Minibinder mutations at the surface of a bacterial aminotransferase

The target, a bacterial aminotransferase class I/classII domain-containing protein, presents a chemically mixed site, with arginines and acidic residues lying among aromatic and aliphatic side chains. A binder must cover the nonpolar surface without stranding charged groups away from water or a partner.

Target sequence: MSAAAIAIGTAAYRDRDWISRMRLRLTAEAVSLDTVLSEAGLRPIGACPLFRLVETDNAQALFETLAARAILTRPFIENPRWLRFGLPADENAFVRLKEALVHG

Starting binder sequence: SSLKEKIKSILETALEIYEESDGEDEEDGEEIAVEALKGVFSILGIDPTAFPEMPDPDPAELLAMMQELLDLAEEDS

In silico complex, binder last:
Amino acid sequence: MSAAAIAIGTAAYRDRDWISRMRLRLTAEAVSLDTVLSEAGLRPIGACPLFRLVETDNAQALFETLAARAILTRPFIENPRWLRFGLPADENAFVRLKEALVHG
Amino acid sequence: SSLKEKIKSILETALEIYEESDGEDEEDGEEIAVEALKGVFSILGIDPTAFPEMPDPDPAELLAMMQELLDLAEEDS
Repeated sequence: MSAAAIAIGTAAYRDRDWISRMRLRLTAEAVSLDTVLSEAGLRPIGACPLFRLVETDNAQALFETLAARAILTRPFIENPRWLRFGLPADENAFVRLKEALVHG
Repeated sequence: SSLKEKIKSILETALEIYEESDGEDEEDGEEIAVEALKGVFSILGIDPTAFPEMPDPDPAELLAMMQELLDLAEEDS
């Protein structure tokens, strides 16, 4: 653990309210992503609030459809059925993602 | 809060180190940036490697995830 990480850890002990609010916000954003993906018929998987993994036979086609609408996802050479979705940047990005998945 | 500001400062420094190392000494700069990012993730209870069947995010992906976190933190203040 670096000196910077140790300094942050020490300060974090004193600012638990901000940490708690940030953790709650990330959880809420991840739930929103889960909802958008599930409503599109996908099955999101993840233990981290920053992304969801989707397994689908259409992963490459989905990647290309979303990329054409300027929505970036992360495909995997290691498993062509995998597509990872990051958190959309804002409410408009969530709406754009939802529309792309419904019509795309 | 002073913790939020310190986290933002460390992340900005990590991003600068990563961007400056992109080229010749990429490995050293990436290690420093990755260590700082992991420290911040740990404080927030986030483990981006928690899905063991998936390859770990590379340093560029970790930085992108941290930038998303910074953006959320700015909206919250």

The starting design has 77 residues, with three helices and a long loop between the second and third. All structures here are computed, and every outcome reflects a predicted interface rather than a measured affinity. Mutations always refer to the binder, and each trial is built on and compared with the current lead, initially the starting design.

Trial 1. Glu61Lys/Leu72Gln alters helix 3, where Glu61 forms salt bridges with target Arg74 and Arg84, and Leu72 packs against target Glu29. The variant ranks far lower and is dropped. No reliable binding pose emerges. Placing a positive lysine beside arginines is a plausible cause, although the glutamine may contribute.

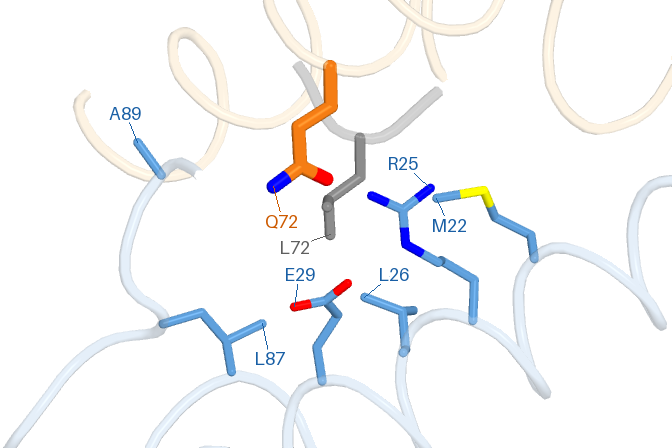
Leu72Gln, overlaid on the earlier pose, near target Met22, Arg25, Leu26 and Glu29, with the old side chain gray, the new one orange and target residues blue. These views use one predicted model apiece and draw its polar contacts as dashes; the description keeps to bonds found in a majority of the models.

Trial 2. Glu61Leu/Glu68Ile replaces the arginine-paired Glu61 and also Glu68, which only grazes target Leu50 and Leu87. The pair scores below the current lead. Its placement is uncertain, but leucine cannot form salt bridges, which may account for the loss.

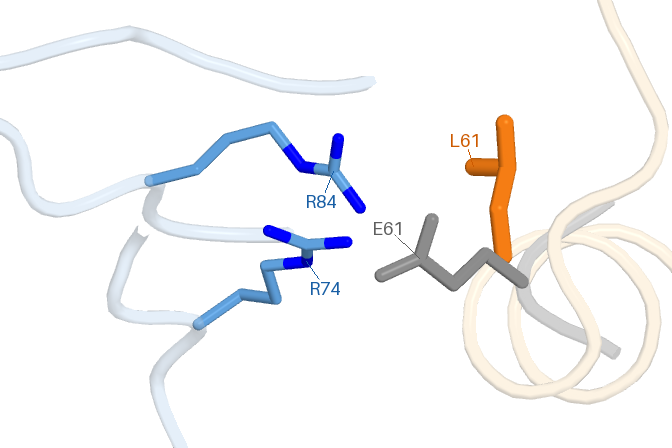
Glu61Leu, overlaid on the earlier pose, with target Arg74 and Arg84.

Trial 3. Phe41Trp/Gly45Trp changes Phe41 in helix 2, which rests on target Leu50, and loop residue Gly45, which brushes target Arg23. This design is predicted to bind worse. The model cannot place it with confidence; the indole rings may be too bulky, or the loop may need glycine's flexibility.

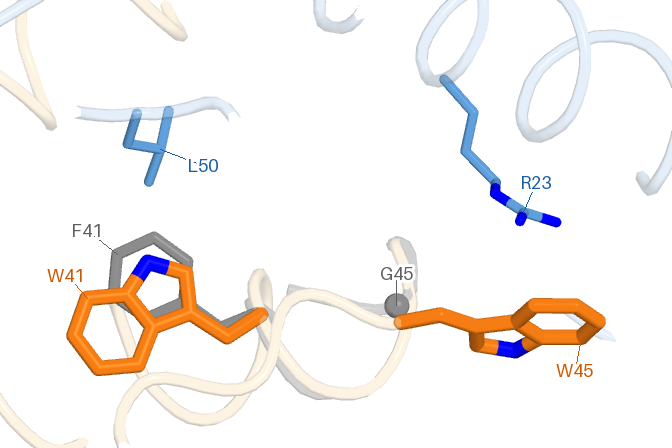
Phe41Trp and Gly45Trp with target Arg23 and Leu50.

Trial 4. Glu53Met/Met65Leu involves loop residue Glu53, against target Trp82, and Met65 in helix 3, against target Leu50 and Phe51. The change is computed to be strongly unfavorable. No dependable pose remains to explain it, though branched leucine may fit less readily than flexible methionine.

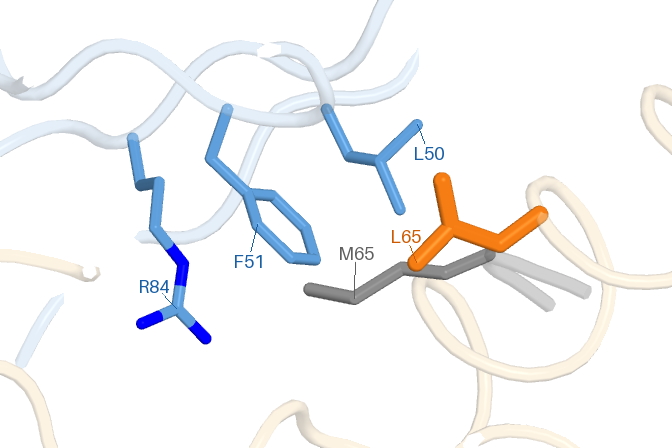
Met65Leu with target Leu50, Phe51 and Arg84.

Trial 5. Glu68Val alone replaces the glutamate that lies loosely beside target Leu50 and Leu87. It ranks higher and becomes the current lead. Val68 packs against target Leu87 and Ala89, a nonpolar patch that probably suits it better than a carboxylate. The pose also shifts: the backbone of binder Pro55 gains a hydrogen bond to target Arg84, while helix 1 loses some packing.

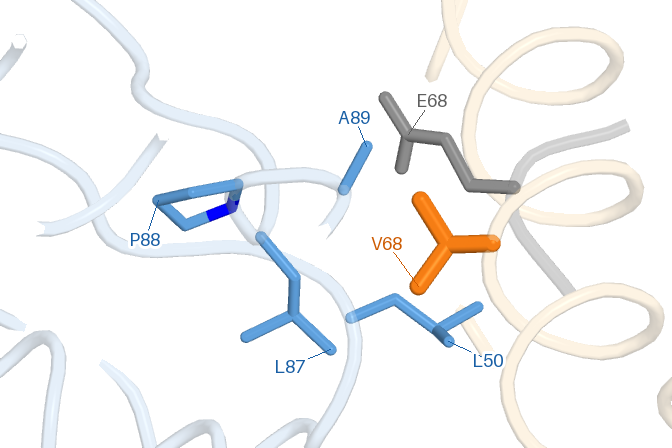
Glu68Val with target Leu50, Leu87 and Ala89.

Trial 6. Glu61Tyr/Ala73Val changes Glu61, which now touches target Phe51 as well as bridging Arg74 and Arg84, and Ala73, which contacts target Trp18. The result falls far below the current lead in rank. Val73 still meets the tryptophan, while Tyr61 packs more widely and hydrogen-bonds to the backbone of target Phe85 and Gly86. These additions apparently cannot replace the salt bridges and the Pro55 hydrogen bond, which is also lost.

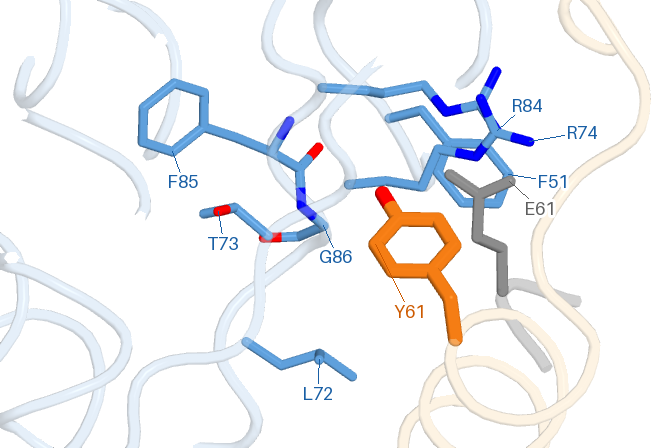
Glu61Tyr with target Phe51, Arg74, Arg84, Phe85 and Gly86.

Trial 7. Met65Arg/Leu72Asn replaces Met65, on target Leu50 and Phe51, and Leu72, now lying across target Met22, Arg25 and Leu26. Predicted binding is much worse. The variant has no well-defined pose, perhaps because charged and polar groups are costly to bury against these largely hydrophobic surfaces.

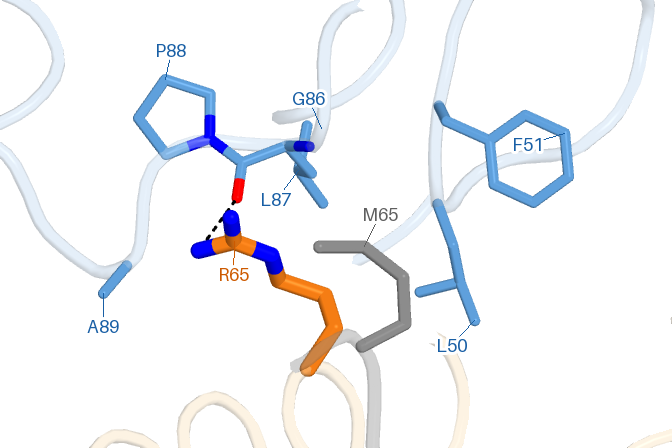
Met65Arg with target Leu50, Phe51 and Leu87.

Trial 8. Lys4Arg/Leu72Met changes Lys4 in helix 1, which leans on target Trp18, and the same Leu72 over target Met22, Arg25 and Leu26. The variant scores above the current lead, and both mutations are kept. Arg4 stays on the tryptophan, and Met72 contacts target Arg25, Leu26 and Glu29. Guanidinium stacking on indole or methionine's flexible reach could explain the gain.

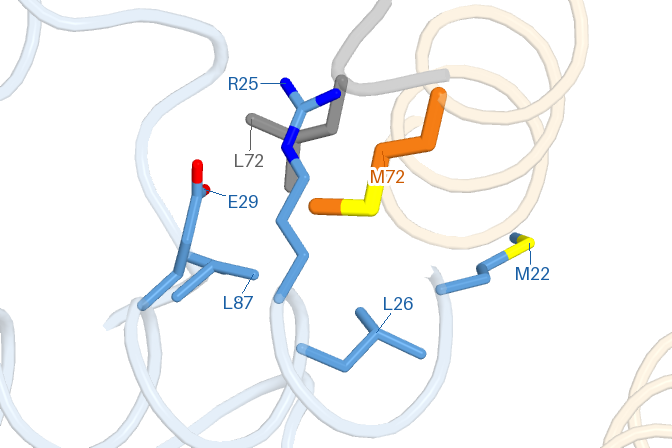
Leu72Met with target Met22, Arg25, Leu26 and Glu29.

Trial 9. Phe41Met/Asp58Ala removes a ring that packs on target Cys48 and Leu50 and a loop carboxylate paired with target Arg74. The combination ranks far lower. Met41 retains only the leucine contact, Ala58 touches the arginine without a salt bridge, and the backbone of binder Asp56 loses its hydrogen bond to that arginine. Reduced packing and lost charge pairing may both matter.

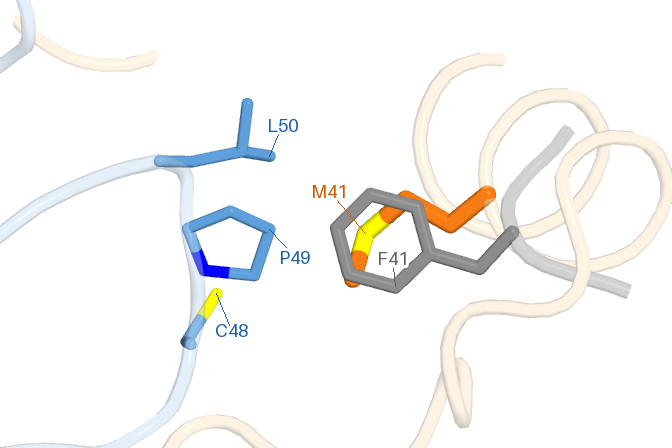
Phe41Met with target Cys48, Pro49 and Leu50.

Trial 10. Pro57Leu replaces a loop proline that sits against target Phe51. The mutation is computed to be unfavorable. Leu57 keeps that contact, but binder Pro55 loses its packing on target Phe76 and Trp82, and binder Asp58 its packing on target Arg74. Proline's rigidity probably holds these neighbors in position.

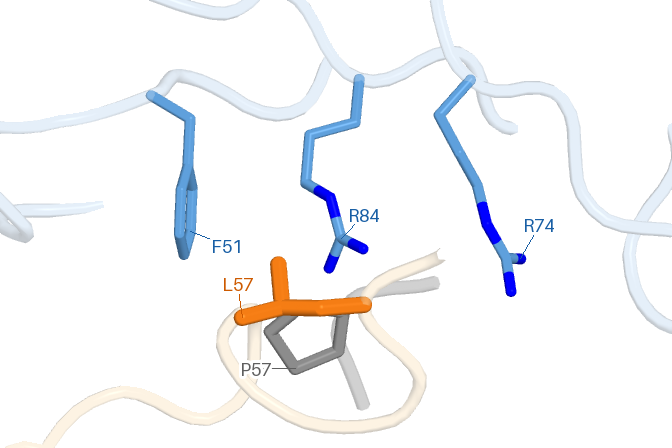
Pro57Leu with target Phe51, Arg74 and Arg84.

Trial 11. Glu61Gln/Ala73Trp changes the glutamate bridging target Arg74 and Arg84 and the alanine against target Trp18. The design scores far below the current lead. Its pose is unresolved, so neutralizing position 61 and crowding position 73 both remain possible causes.

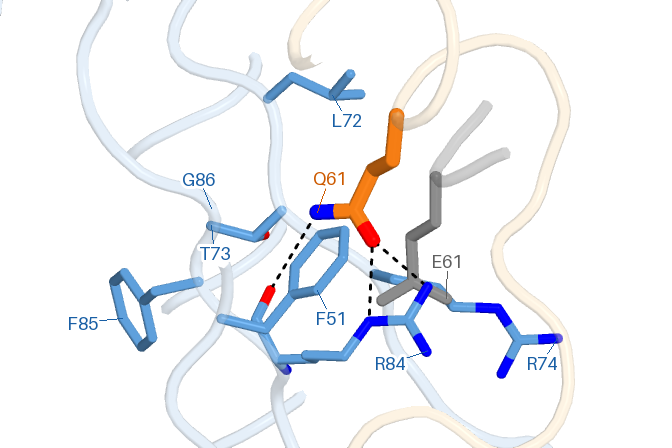
Glu61Gln with target Phe51, Arg74 and Arg84.

Trial 12. Arg4Leu/Met54Ile alters Arg4, on target Trp18, and loop residue Met54, which only skims target Ile45, Gly46 and Arg84. The pair is predicted to bind much worse. Leu4 still contacts the tryptophan, and Ile54 makes no persistent target contact. Such modest changes do not explain so large a drop.

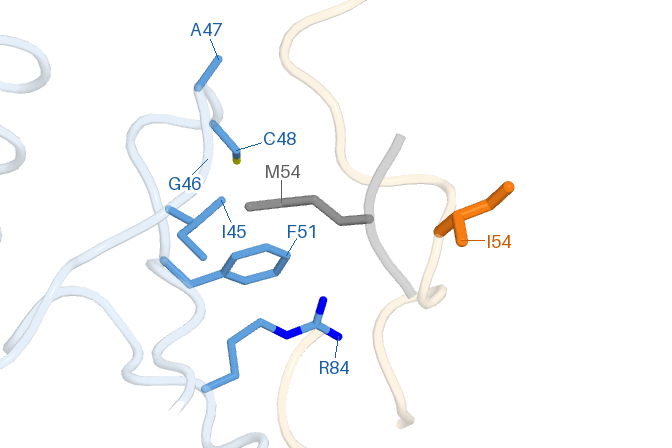
Met54Ile with target Ile45, Gly46 and Arg84.

Trial 13. In Pro55Lys/Met65Gln, the original proline packs on target Phe76 and Trp82 and hydrogen-bonds through its backbone to target Arg84; the methionine covers target Leu50 and Phe51. This variant ranks lower. Gln65 keeps that packing and adds a hydrogen bond to the backbone of target Leu87. However, Lys55 loses target Phe76, and binder Asp58 loses its salt bridge, suggesting a disturbed loop.

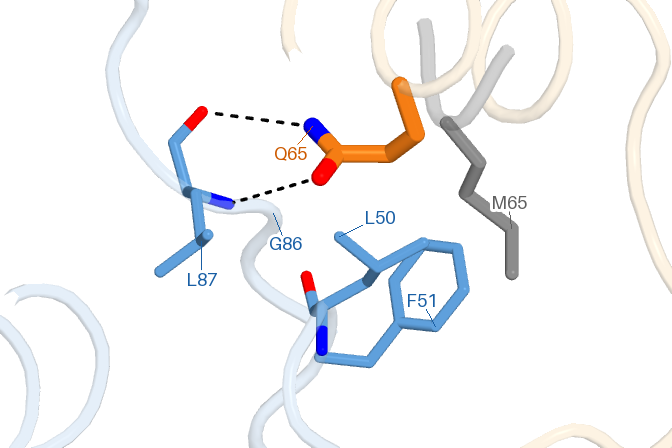
Met65Gln with target Leu50, Phe51, Gly86 and Leu87.

Trial 14. Ala50Leu/Ser77Asn changes loop residue Ala50, marginally in contact with target Cys48, and terminal Ser77, which has no lasting target contact. The pair is computed to be favorable and is carried forward. Binder Leu50 remains peripheral, whereas Asn77 hydrogen-bonds to target Arg25 and, through its backbone, to target Arg21. Anchoring the terminus may help, although neither mutation is tested alone.

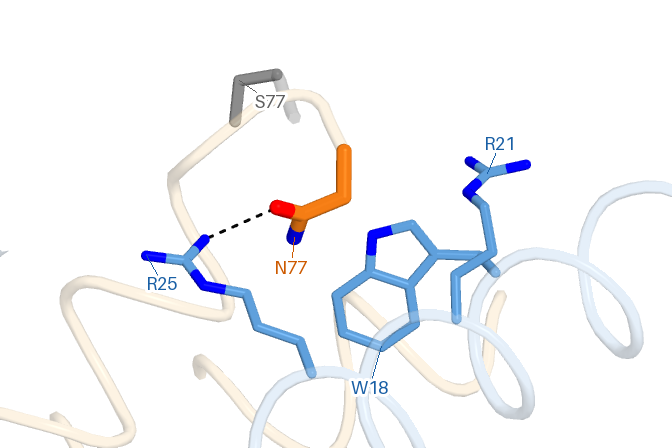
Ser77Asn, with the old binder overlaid on the new pose, near target Trp18, Arg21 and Arg25.

Trial 15. Arg4Thr/Glu61Gln replaces the arginine on target Trp18 and the glutamate paired with target Arg74 and Arg84. It ranks far lower. Thr4 still touches the tryptophan, and Gln61 hydrogen-bonds to target Arg84, but the salt bridges disappear, as do several contacts of binder Glu53. Glutamine nearly matches glutamate in shape, so the missing charge is a likely cause, though the threonine may share responsibility.

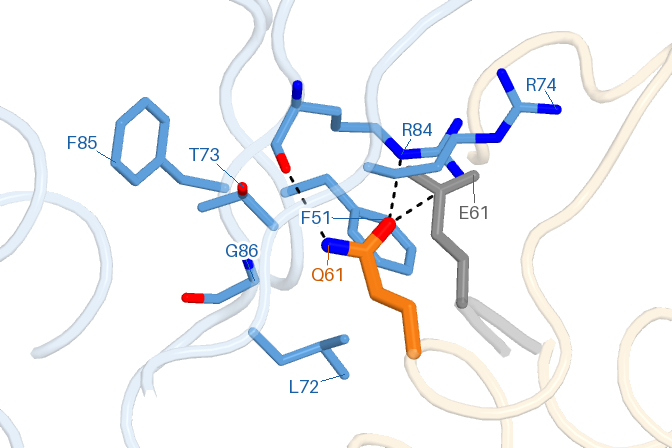
Glu61Gln with target Phe51, Arg74 and Arg84.

Trial 16. Leu3Ala/Asp76Ile changes Leu3, which packs on target Asp15 and Ile19, and Asp76, whose initial salt bridges have by now given way to no stable contact. The variant is predicted to bind better and becomes the current lead. Ala3 retains a backbone hydrogen bond to target Asp15 and contacts target Trp18 and Ile19. Ile76 packs against target Trp18, Arg21, Met22 and Arg25, and its backbone hydrogen-bonds to the tryptophan. This added burial plausibly outweighs the loss of the Asn77 bond to target Arg25.

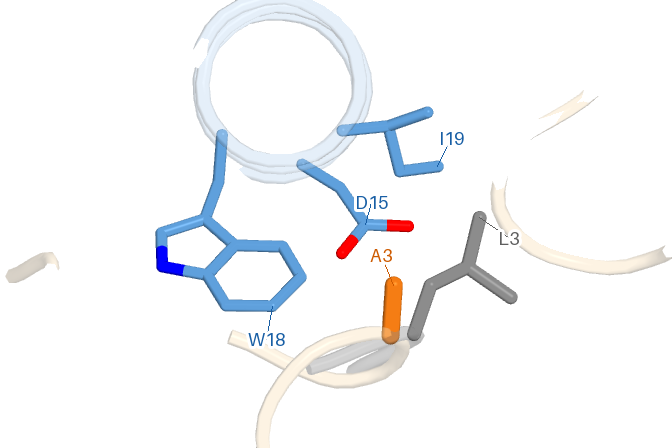
Leu3Ala with target Asp15, Trp18 and Ile19.

Trial 17. Ala64Ser/Val68Thr modifies Ala64, which has no steady target partner, and Val68, which packs on target Leu87. The ranking is essentially unchanged, and the current lead stays. Ser64 also lacks a partner, and Thr68 only grazes the leucine. Threonine's valine-like shape may make it tolerable here.

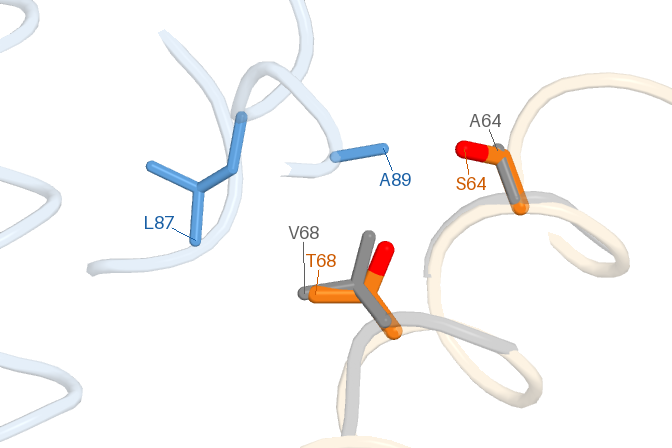
Val68Thr and Ala64Ser with target Leu87 and Ala89.

The best design is the one from trial 16, carrying Leu3Ala/Lys4Arg/Ala50Leu/Glu68Val/Leu72Met/Asp76Ile/Ser77Asn. It ranks far higher than the starting design, and its interface is predicted with confidence.

Final binder sequence: SSAREKIKSILETALEIYEESDGEDEEDGEEIAVEALKGVFSILGIDPTLFPEMPDPDPAELLAMMQVLLDMAEEIN

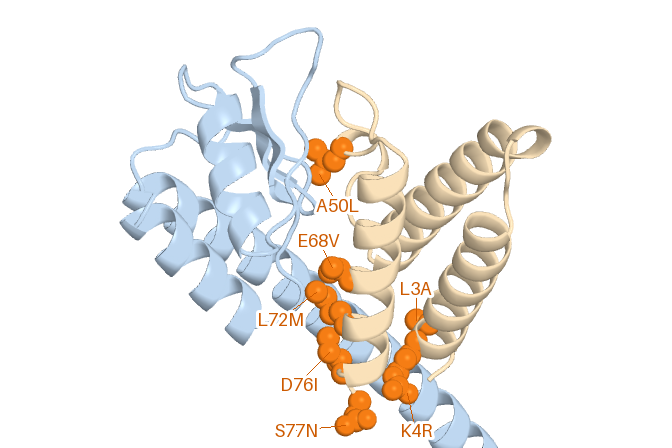
The final complex, with the target pale blue, the binder pale orange and side chains that differ from the start as orange spheres.

The predictions favor acidic side chains at binder positions 58 and 61, facing target Arg74 and, for Glu61, Arg84. Every variant lacking either charge ranks lower, although each also carries a second mutation. They favor nonpolar packing from binder Phe41 and Met65 around target Leu50, and a small branched residue at position 68 against target Leu87. Along the target helix bearing Trp18, Met22 and Arg25, the preferred binder set is Ala3, Arg4, Met72, a small Ala73 and hydrophobic Ile76, with Asn77 bonding through its backbone to target Arg21. Binder Pro57, and probably Pro55, help present the long loop to the target's aromatic residues. The predictions argue against losing the acidic charges or loop prolines, adding tryptophan bulk at positions 41, 45 or 73, and placing polar groups at 65 or 72, though most of these cautions rest on paired mutations.